Interviewer: The target is a putative basic proline-rich protein from Microthrix.

Target sequence: MAELNVLAARVDLRVGAAGSLKAKRAALRPLLDRLANRKELSVAEIDHQDSWQLACLGLAVVATTPGRCQELMDSAERMVWSRPEIEVLGFTTWWLETD

Starting minibinder: MSLVEIAVEALLQLPVEEHRAHNQALNAIRRRFREGELSEEELREALRAEFERMYEAVGGAPELGEAFRELEERWVEATLAER

The two are predicted to dock like this:
């Protein structure tokens, strides 16, 4: 029997040099594009849409094993950490209960 | 693919724990500069040292050297822009 495992993340970010919403979006675009190209990963901006420097992303992965979920989330975390224009303030994960 | 993207792609091959640790070190250096604990010269020296460690962590291949120097400069520029 296949099991449903969902691992979610909240990612808190700061784009410290941004002087406008447009500048923030431009700095975030390469990261968002890379995350969105992953078919196994769902990504959305979930807070701070009106802030020049802050952003909050929500991530979710779903798979049939917890190990696979963790692999997918680890890959996403490496992508998030690799951008010089973006400071990662927090990367928090949790398993969603599925019944 | 740009030099920065080449370096980023190499770093994506590290275990996540190593990548996270290097990034936390970079962020700590940026925070110290932002808080006035480092001069611009000290910032550059600290970032250079951490990027040398990152370069060695991905195997230190000569063809990656220029890419890592470019990524380092991008970190310097991003940090100075926050002043």
């Amino acid at each position: 029997m296949a099991e449903l495992n969902v691992l979610a993340a909240r990612v808190d970010l700061r784009v410290g040099a941004a002087g406008s919403l447009k500048a923030k979006r431009a700095a975030l675009r390469p990261l968002l594009d890379r995350l969105a190209n992953r078919k196994e990963l769902s990504v959305a901006e979930i807070d701070h849409q009106d802030s020049w420097q802050l952003a909050c992303l929500g991530l979710a992965v779903v798979a049939t094993t917890p190990g696979r979920c963790q692999e997918l989330m680890d890959s996403a975390e490496r992508m998030v950490w690799s951008r010089p224009e973006i400071e990662v303030l927090g990367f928090t994960t949790w398993w969603l209960e599925t019944d | 693919m740009s030099l920065v993207e080449i370096a980023v792609e190499a770093l994506l091959q590290l275990p996540v724990e190593e990548h996270r640790a290097h990034n936390q070190a970079l962020n700590a250096i940026r925070r110290r500069f932002r808080e006035g604990e480092l001069s611009e010269e000290e910032l550059r020296e600290a970032l250079r040292a951490e990027f040398e460690r990152m370069y060695e962590a991905v195997g230190g291949a000569p063809e990656l050297g220029e890419a890592f120097r470019e990524l380092e400069e991008r970190w310097v520029e991003a940090t100075l822009a926050e002043r």

Designer: Every structure and every effect on binding described here comes from computation, not experiment.

Interviewer: The binder's N27 grazes target W81, E87 and V88. Is binding impaired by N27->V?

Designer: No, it's predicted to be preserved. Valine rests against target E87, while binder R74 loses its salt bridge to target E85. The starting design remains the baseline.

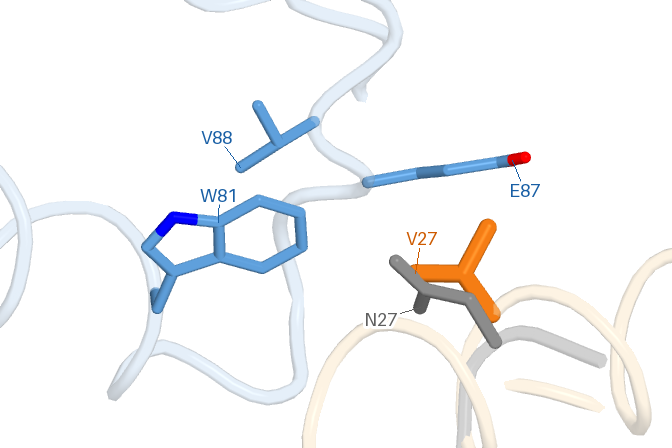
N27->V near target W81, E87 and V88, with the old side chain gray, the new one orange and target residues blue. These views use one predicted model apiece and draw its polar contacts as dashes; the text follows the consensus of the predictions, so the two can differ.

Interviewer: Binder V16 lies against target D74, E77 and R78. Is V16->H better, worse or the same?

Designer: Predicted worse, with no reliable binding pose. A rigid, polar ring may fit poorly against these helical side chains.

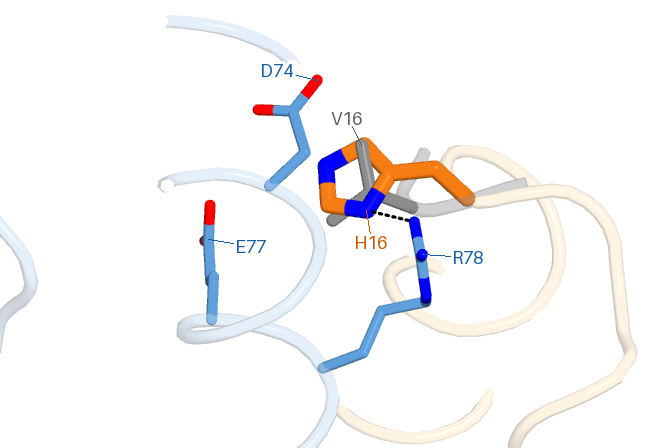
V16->H beside target D74, E77 and R78.

Interviewer: Binder M1 makes no lasting target contact. What is the expected effect of M1->Q?

Designer: Essentially none. Glutamine makes no lasting contact either, so this terminus probably contributes little.

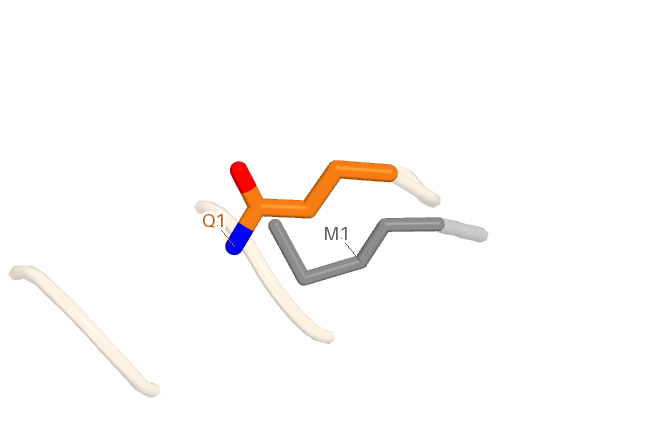
M1->Q, with no target residue near enough to draw.

Interviewer: Back to binder V16, on target D74, E77 and R78. What does V16->L do?

Designer: Predicted binding holds steady. Leucine covers the same residues, apparently an adequate replacement, though binder L12 leaves target M79 and binder R31 loses its salt bridge to target E87.

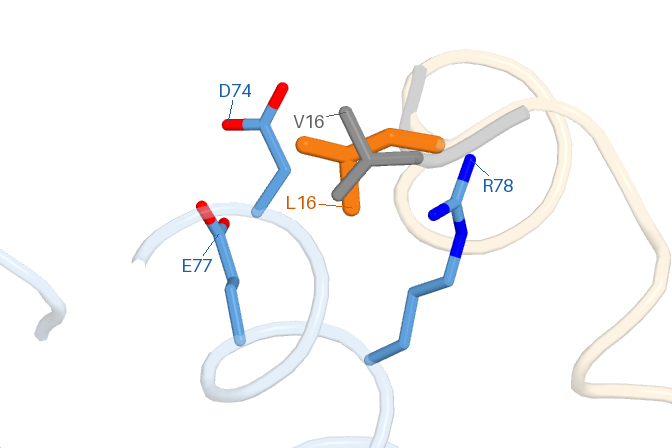
V16->L against target D74, E77 and R78.

Interviewer: Binder R74 touches target P84 and pairs with target E85. Would R74->L mature affinity?

Designer: No, predicted affinity erodes, and the pose becomes uncertain. The contacts don't explain why, since N27->V loses that salt bridge at no apparent cost.

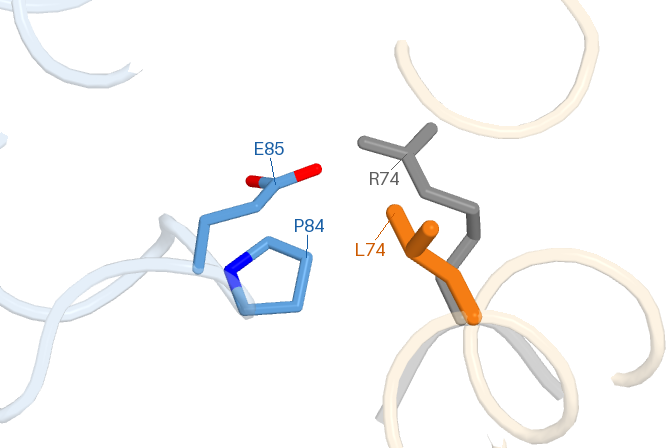
R74->L laid onto the earlier design's pose, beside target P84 and E85.

Interviewer: Binder V16 meets target D74, E77 and R78, and binder H19 leans on that arginine. Does V16->K/H19->A improve recognition?

Designer: No, modelled recognition is unaffected. Lysine keeps the packing and forms salt bridges with both acids, while alanine only brushes target W81 and S82. Binder E5 also pairs with target R34 and R83. Gains may offset lost histidine packing, but the effects can't be separated.

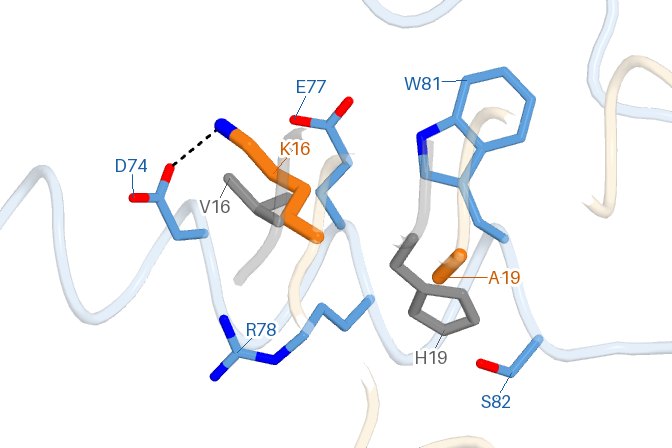
V16->K/H19->A near target D74, E77, R78, W81 and S82.

Interviewer: Binder R20 pairs with target E77 and lies against target W81. Does R20->A impair binding?

Designer: Yes, it's predicted to, and no dependable pose emerges. Arginine offers both a positive charge for the acid and a long surface for the ring, and alanine probably replaces neither.

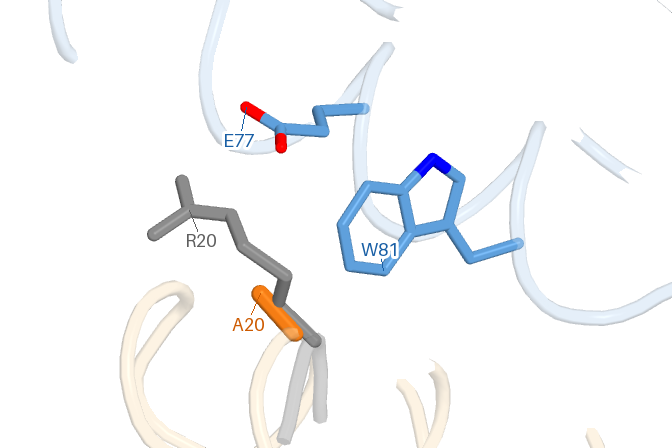
R20->A beside target E77 and W81.

Interviewer: Binder H19 contacts target R78, and binder W75 contacts target P84. How does H19->Y/W75->V compare with the baseline?

Designer: Worse in the prediction, without a trustworthy pose. Aromatic rings stack well on proline, so losing tryptophan could matter, but this variant can't assign blame.

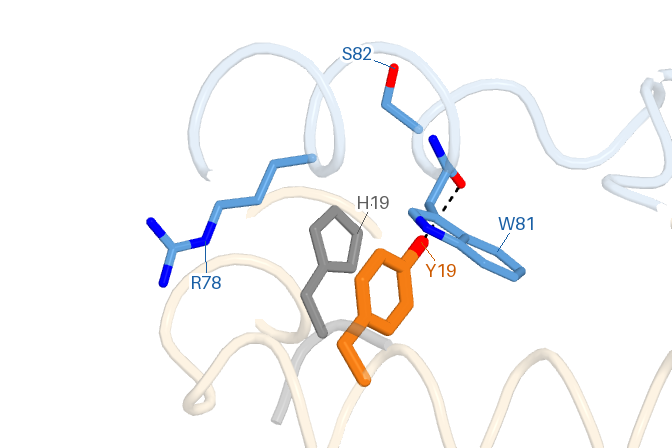
H19->Y near target R78, W81 and S82.

Interviewer: Binder R30 hydrogen-bonds to the target's P84 backbone. Binder E82 pairs with target R14, touches G16 and sits near the like-charged E87. What should we expect from R30->L/E82->I?

Designer: Diminished predicted binding, with the pose unresolved. Hydrocarbon side chains can make neither the hydrogen bond nor the salt bridge, and either loss might be responsible.

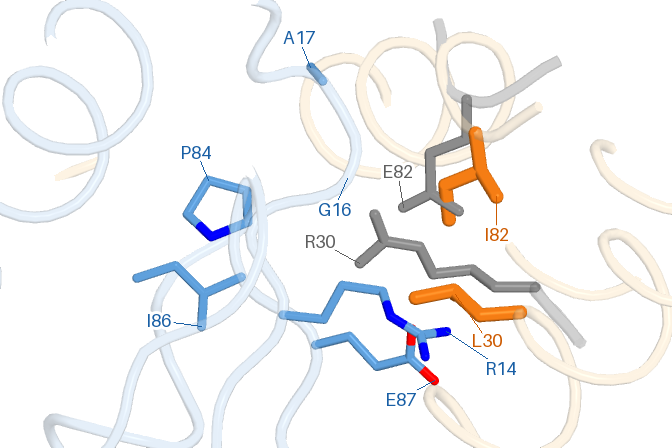
R30->L/E82->I near target R14, G16, P84 and E87.

Interviewer: Binder N23 rests on target W81. What does N23->Q do to binding?

Designer: Nothing notable in the model. Glutamine keeps that contact and hydrogen-bonds to the tryptophan's backbone, but binder R31 loses its pairing with target E87, perhaps an even trade. The starting design is still the baseline.

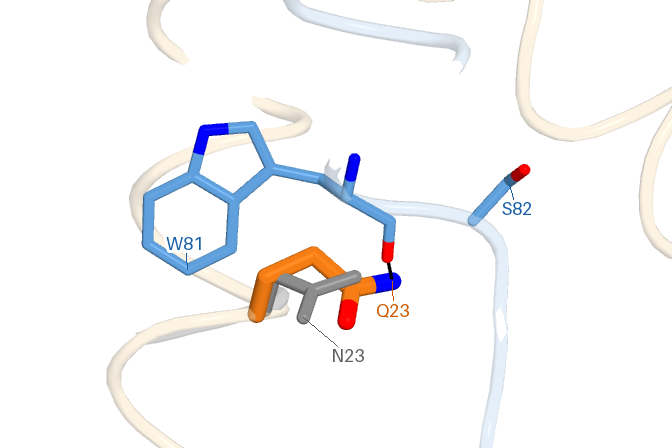
N23->Q beside target W81 and S82.

Interviewer: Binder V8 touches target S82, and binder N23 touches target W81. Is V8->I/N23->M affinity-maturing?

Designer: Yes, predicted affinity rises greatly, and this becomes the baseline. Isoleucine only skims target S82 and R83, while methionine lies on W81. Binder E5 gains a salt bridge to target R83, binder H19 reaches target W81, and binder A78 meets target P84. Flexible, nonpolar methionine plausibly suits the tryptophan ring, though neither substitution can be credited alone.

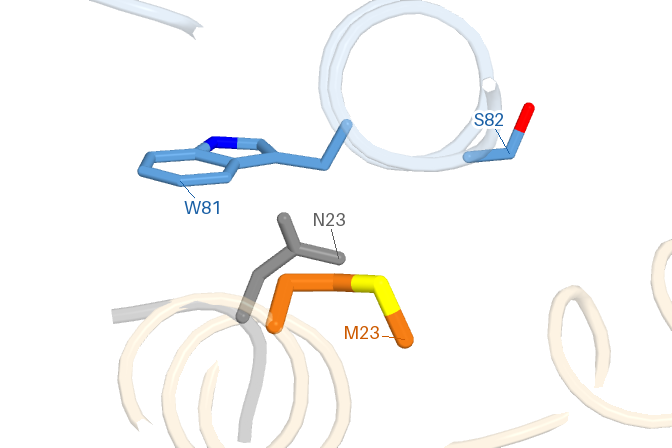
N23->M beside target W81 and S82.

Interviewer: Binder Q24 also lies against target W81. Does Q24->E improve recognition?

Designer: No, predicted recognition worsens. Glutamate keeps the contact, while binder E82 loses touch with target A17. A negative charge may be unwelcome against the electron-rich ring, on a helix that already carries acids.

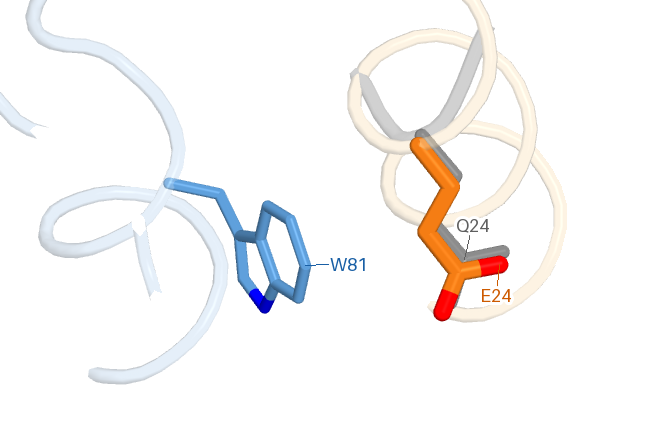
Q24->E beside target W81.

Interviewer: Binder L12 contacts target R78 and hydrogen-bonds to it through the binder's backbone. Is binding impaired by L12->F?

Designer: Not at all; it's predicted to be enhanced, and we carry this forward. Phenylalanine keeps both interactions and extends to target M79 and S82. Binder L14 adds a backbone hydrogen bond to target R78, although binder H19 leaves target W81. The larger ring probably fills this stretch more completely.

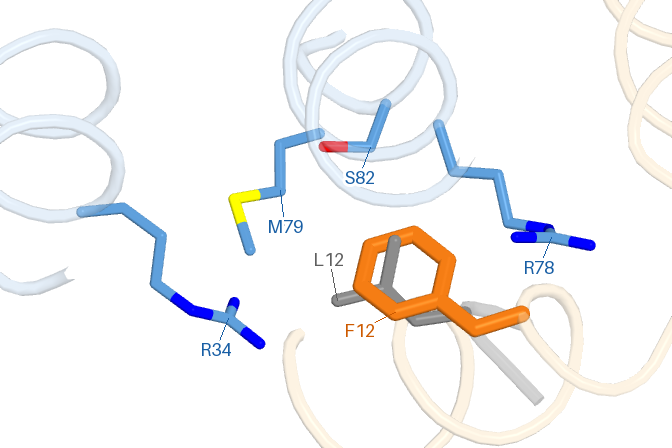
L12->F among target R34, R78, M79 and S82.

Interviewer: Binder V16 still covers target D74, E77 and R78, with binder H19 on the arginine. Is V16->L/H19->Y better, worse or the same?

Designer: The same, by prediction. Leucine keeps valine's contacts, and tyrosine touches target R78 and W81 while hydrogen-bonding to the R78 backbone. Tyrosine seems tolerated here, which casts suspicion on W75->V in the earlier pair, though the baseline has since changed.

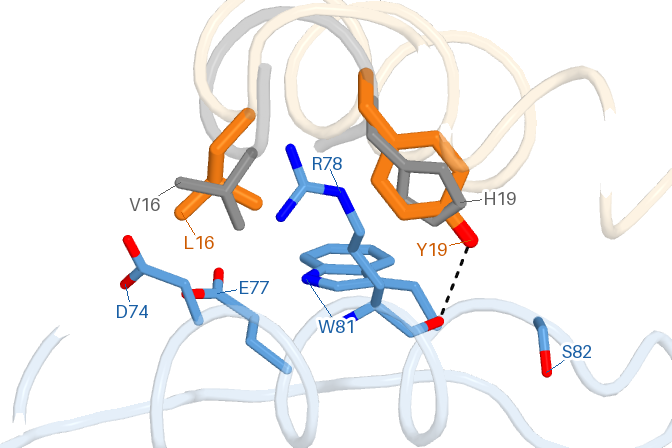
V16->L/H19->Y near target D74, E77, R78 and W81.

Interviewer: With binder H19 on target R78 and binder Q24 on target W81, what is the expected effect of H19->Y/Q24->E?

Designer: It's expected to diminish binding. Tyrosine makes the same contacts as before and glutamate stays on W81, but binder E5, F12 and V16 lose their contacts with target R83, M79 and E77, respectively. New contacts elsewhere don't appear to compensate. Glutamate is the likelier cause, since it is also unfavorable alone.

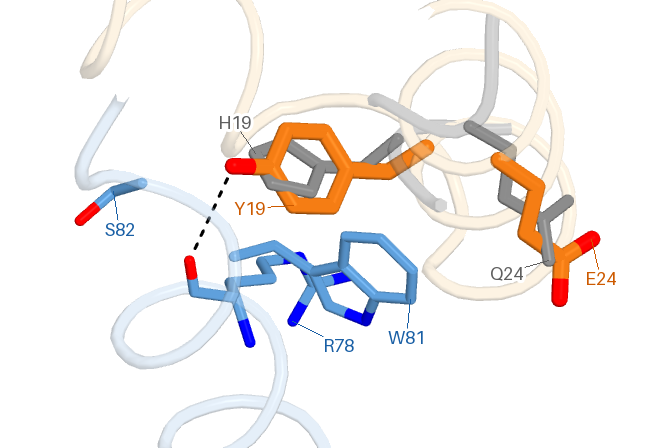
H19->Y/Q24->E near target R78, W81 and S82.

Interviewer: What does V16->L alone do on this baseline, where valine meets target D74, E77 and R78?

Designer: Predicted binding again holds steady. Leucine touches the same three residues, so its extra carbon seems to add nothing. Valine stays.

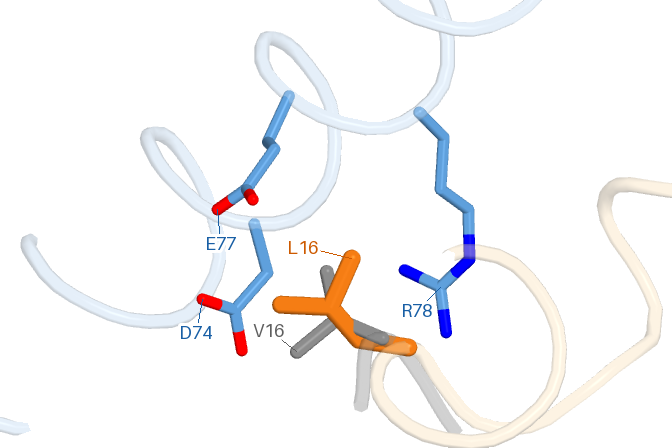
V16->L alongside target D74, E77 and R78.

Interviewer: Binder R30 donates a hydrogen bond to the target's P84 backbone. Would R30->H count as affinity-maturing?

Designer: No, predicted affinity falls sharply. The bond disappears, and histidine merely grazes target R14 and E87. It is probably too short to reach the backbone carbonyl, which also fits the decline with R30->L/E82->I.

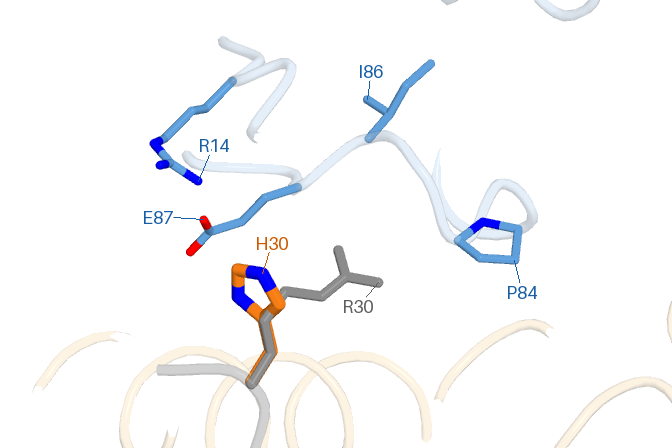
R30->H near target R14, P84, I86 and E87.

Interviewer: Binder R74 touches target P84 and pairs with E85, but now sits near the target's positive R83. Does R74->A improve recognition?

Designer: No, computed recognition is unaffected. Alanine still touches P84, and losing the attraction may be balanced by losing the repulsion. The salt bridge looks dispensable, leaving leucine's result on the earlier baseline unexplained.

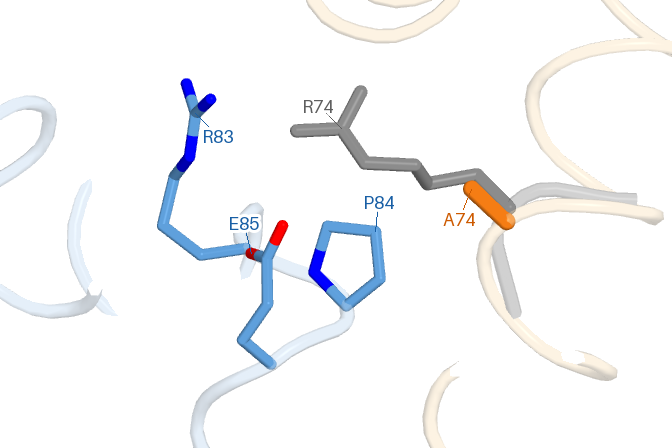
R74->A beside target R83, P84 and E85.

Interviewer: Which design comes out best?

Designer: The one carrying V8->I/L12->F/N23->M. It has a confidently modelled interface and is predicted to bind far better than the start.

Its sequence: MSLVEIAIEALFQLPVEEHRAHMQALNAIRRRFREGELSEEELREALRAEFERMYEAVGGAPELGEAFRELEERWVEATLAER

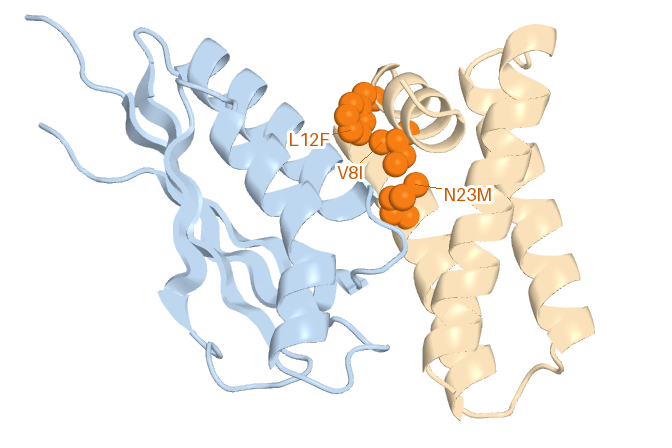
The final complex, with the target pale blue, the binder pale orange and side chains that differ from the start as orange spheres.

Interviewer: What does this target want from a binder?

Designer: The predictions favor close coverage of the target helix bearing R78 and W81. That means phenylalanine at binder position 12, with backbone hydrogen bonds from positions 12 and 14 to target R78, and valine or leucine at 16. Around target W81, they favor binder R20, which also pairs with target E77, neutral Q24, and M23, whose benefit is seen only together with I8.

Along the following target loop, they favor the long reach of binder R30 to the P84 backbone, and probably binder W75 against that proline. Salt bridges surround this core: binder E5 and E9 with target R83 and R34, binder R31 and R34 with target E87, and binder E82 with target R14. Their individual worth is uncertain.

Binder positions 1, 19 and 27 appear more forgiving, and 74 accepts alanine. The predictions argue against histidine at 16 or 30, alanine at 20, glutamate at 24 and leucine at 74, and against the pairs H19->Y/W75->V and R30->L/E82->I.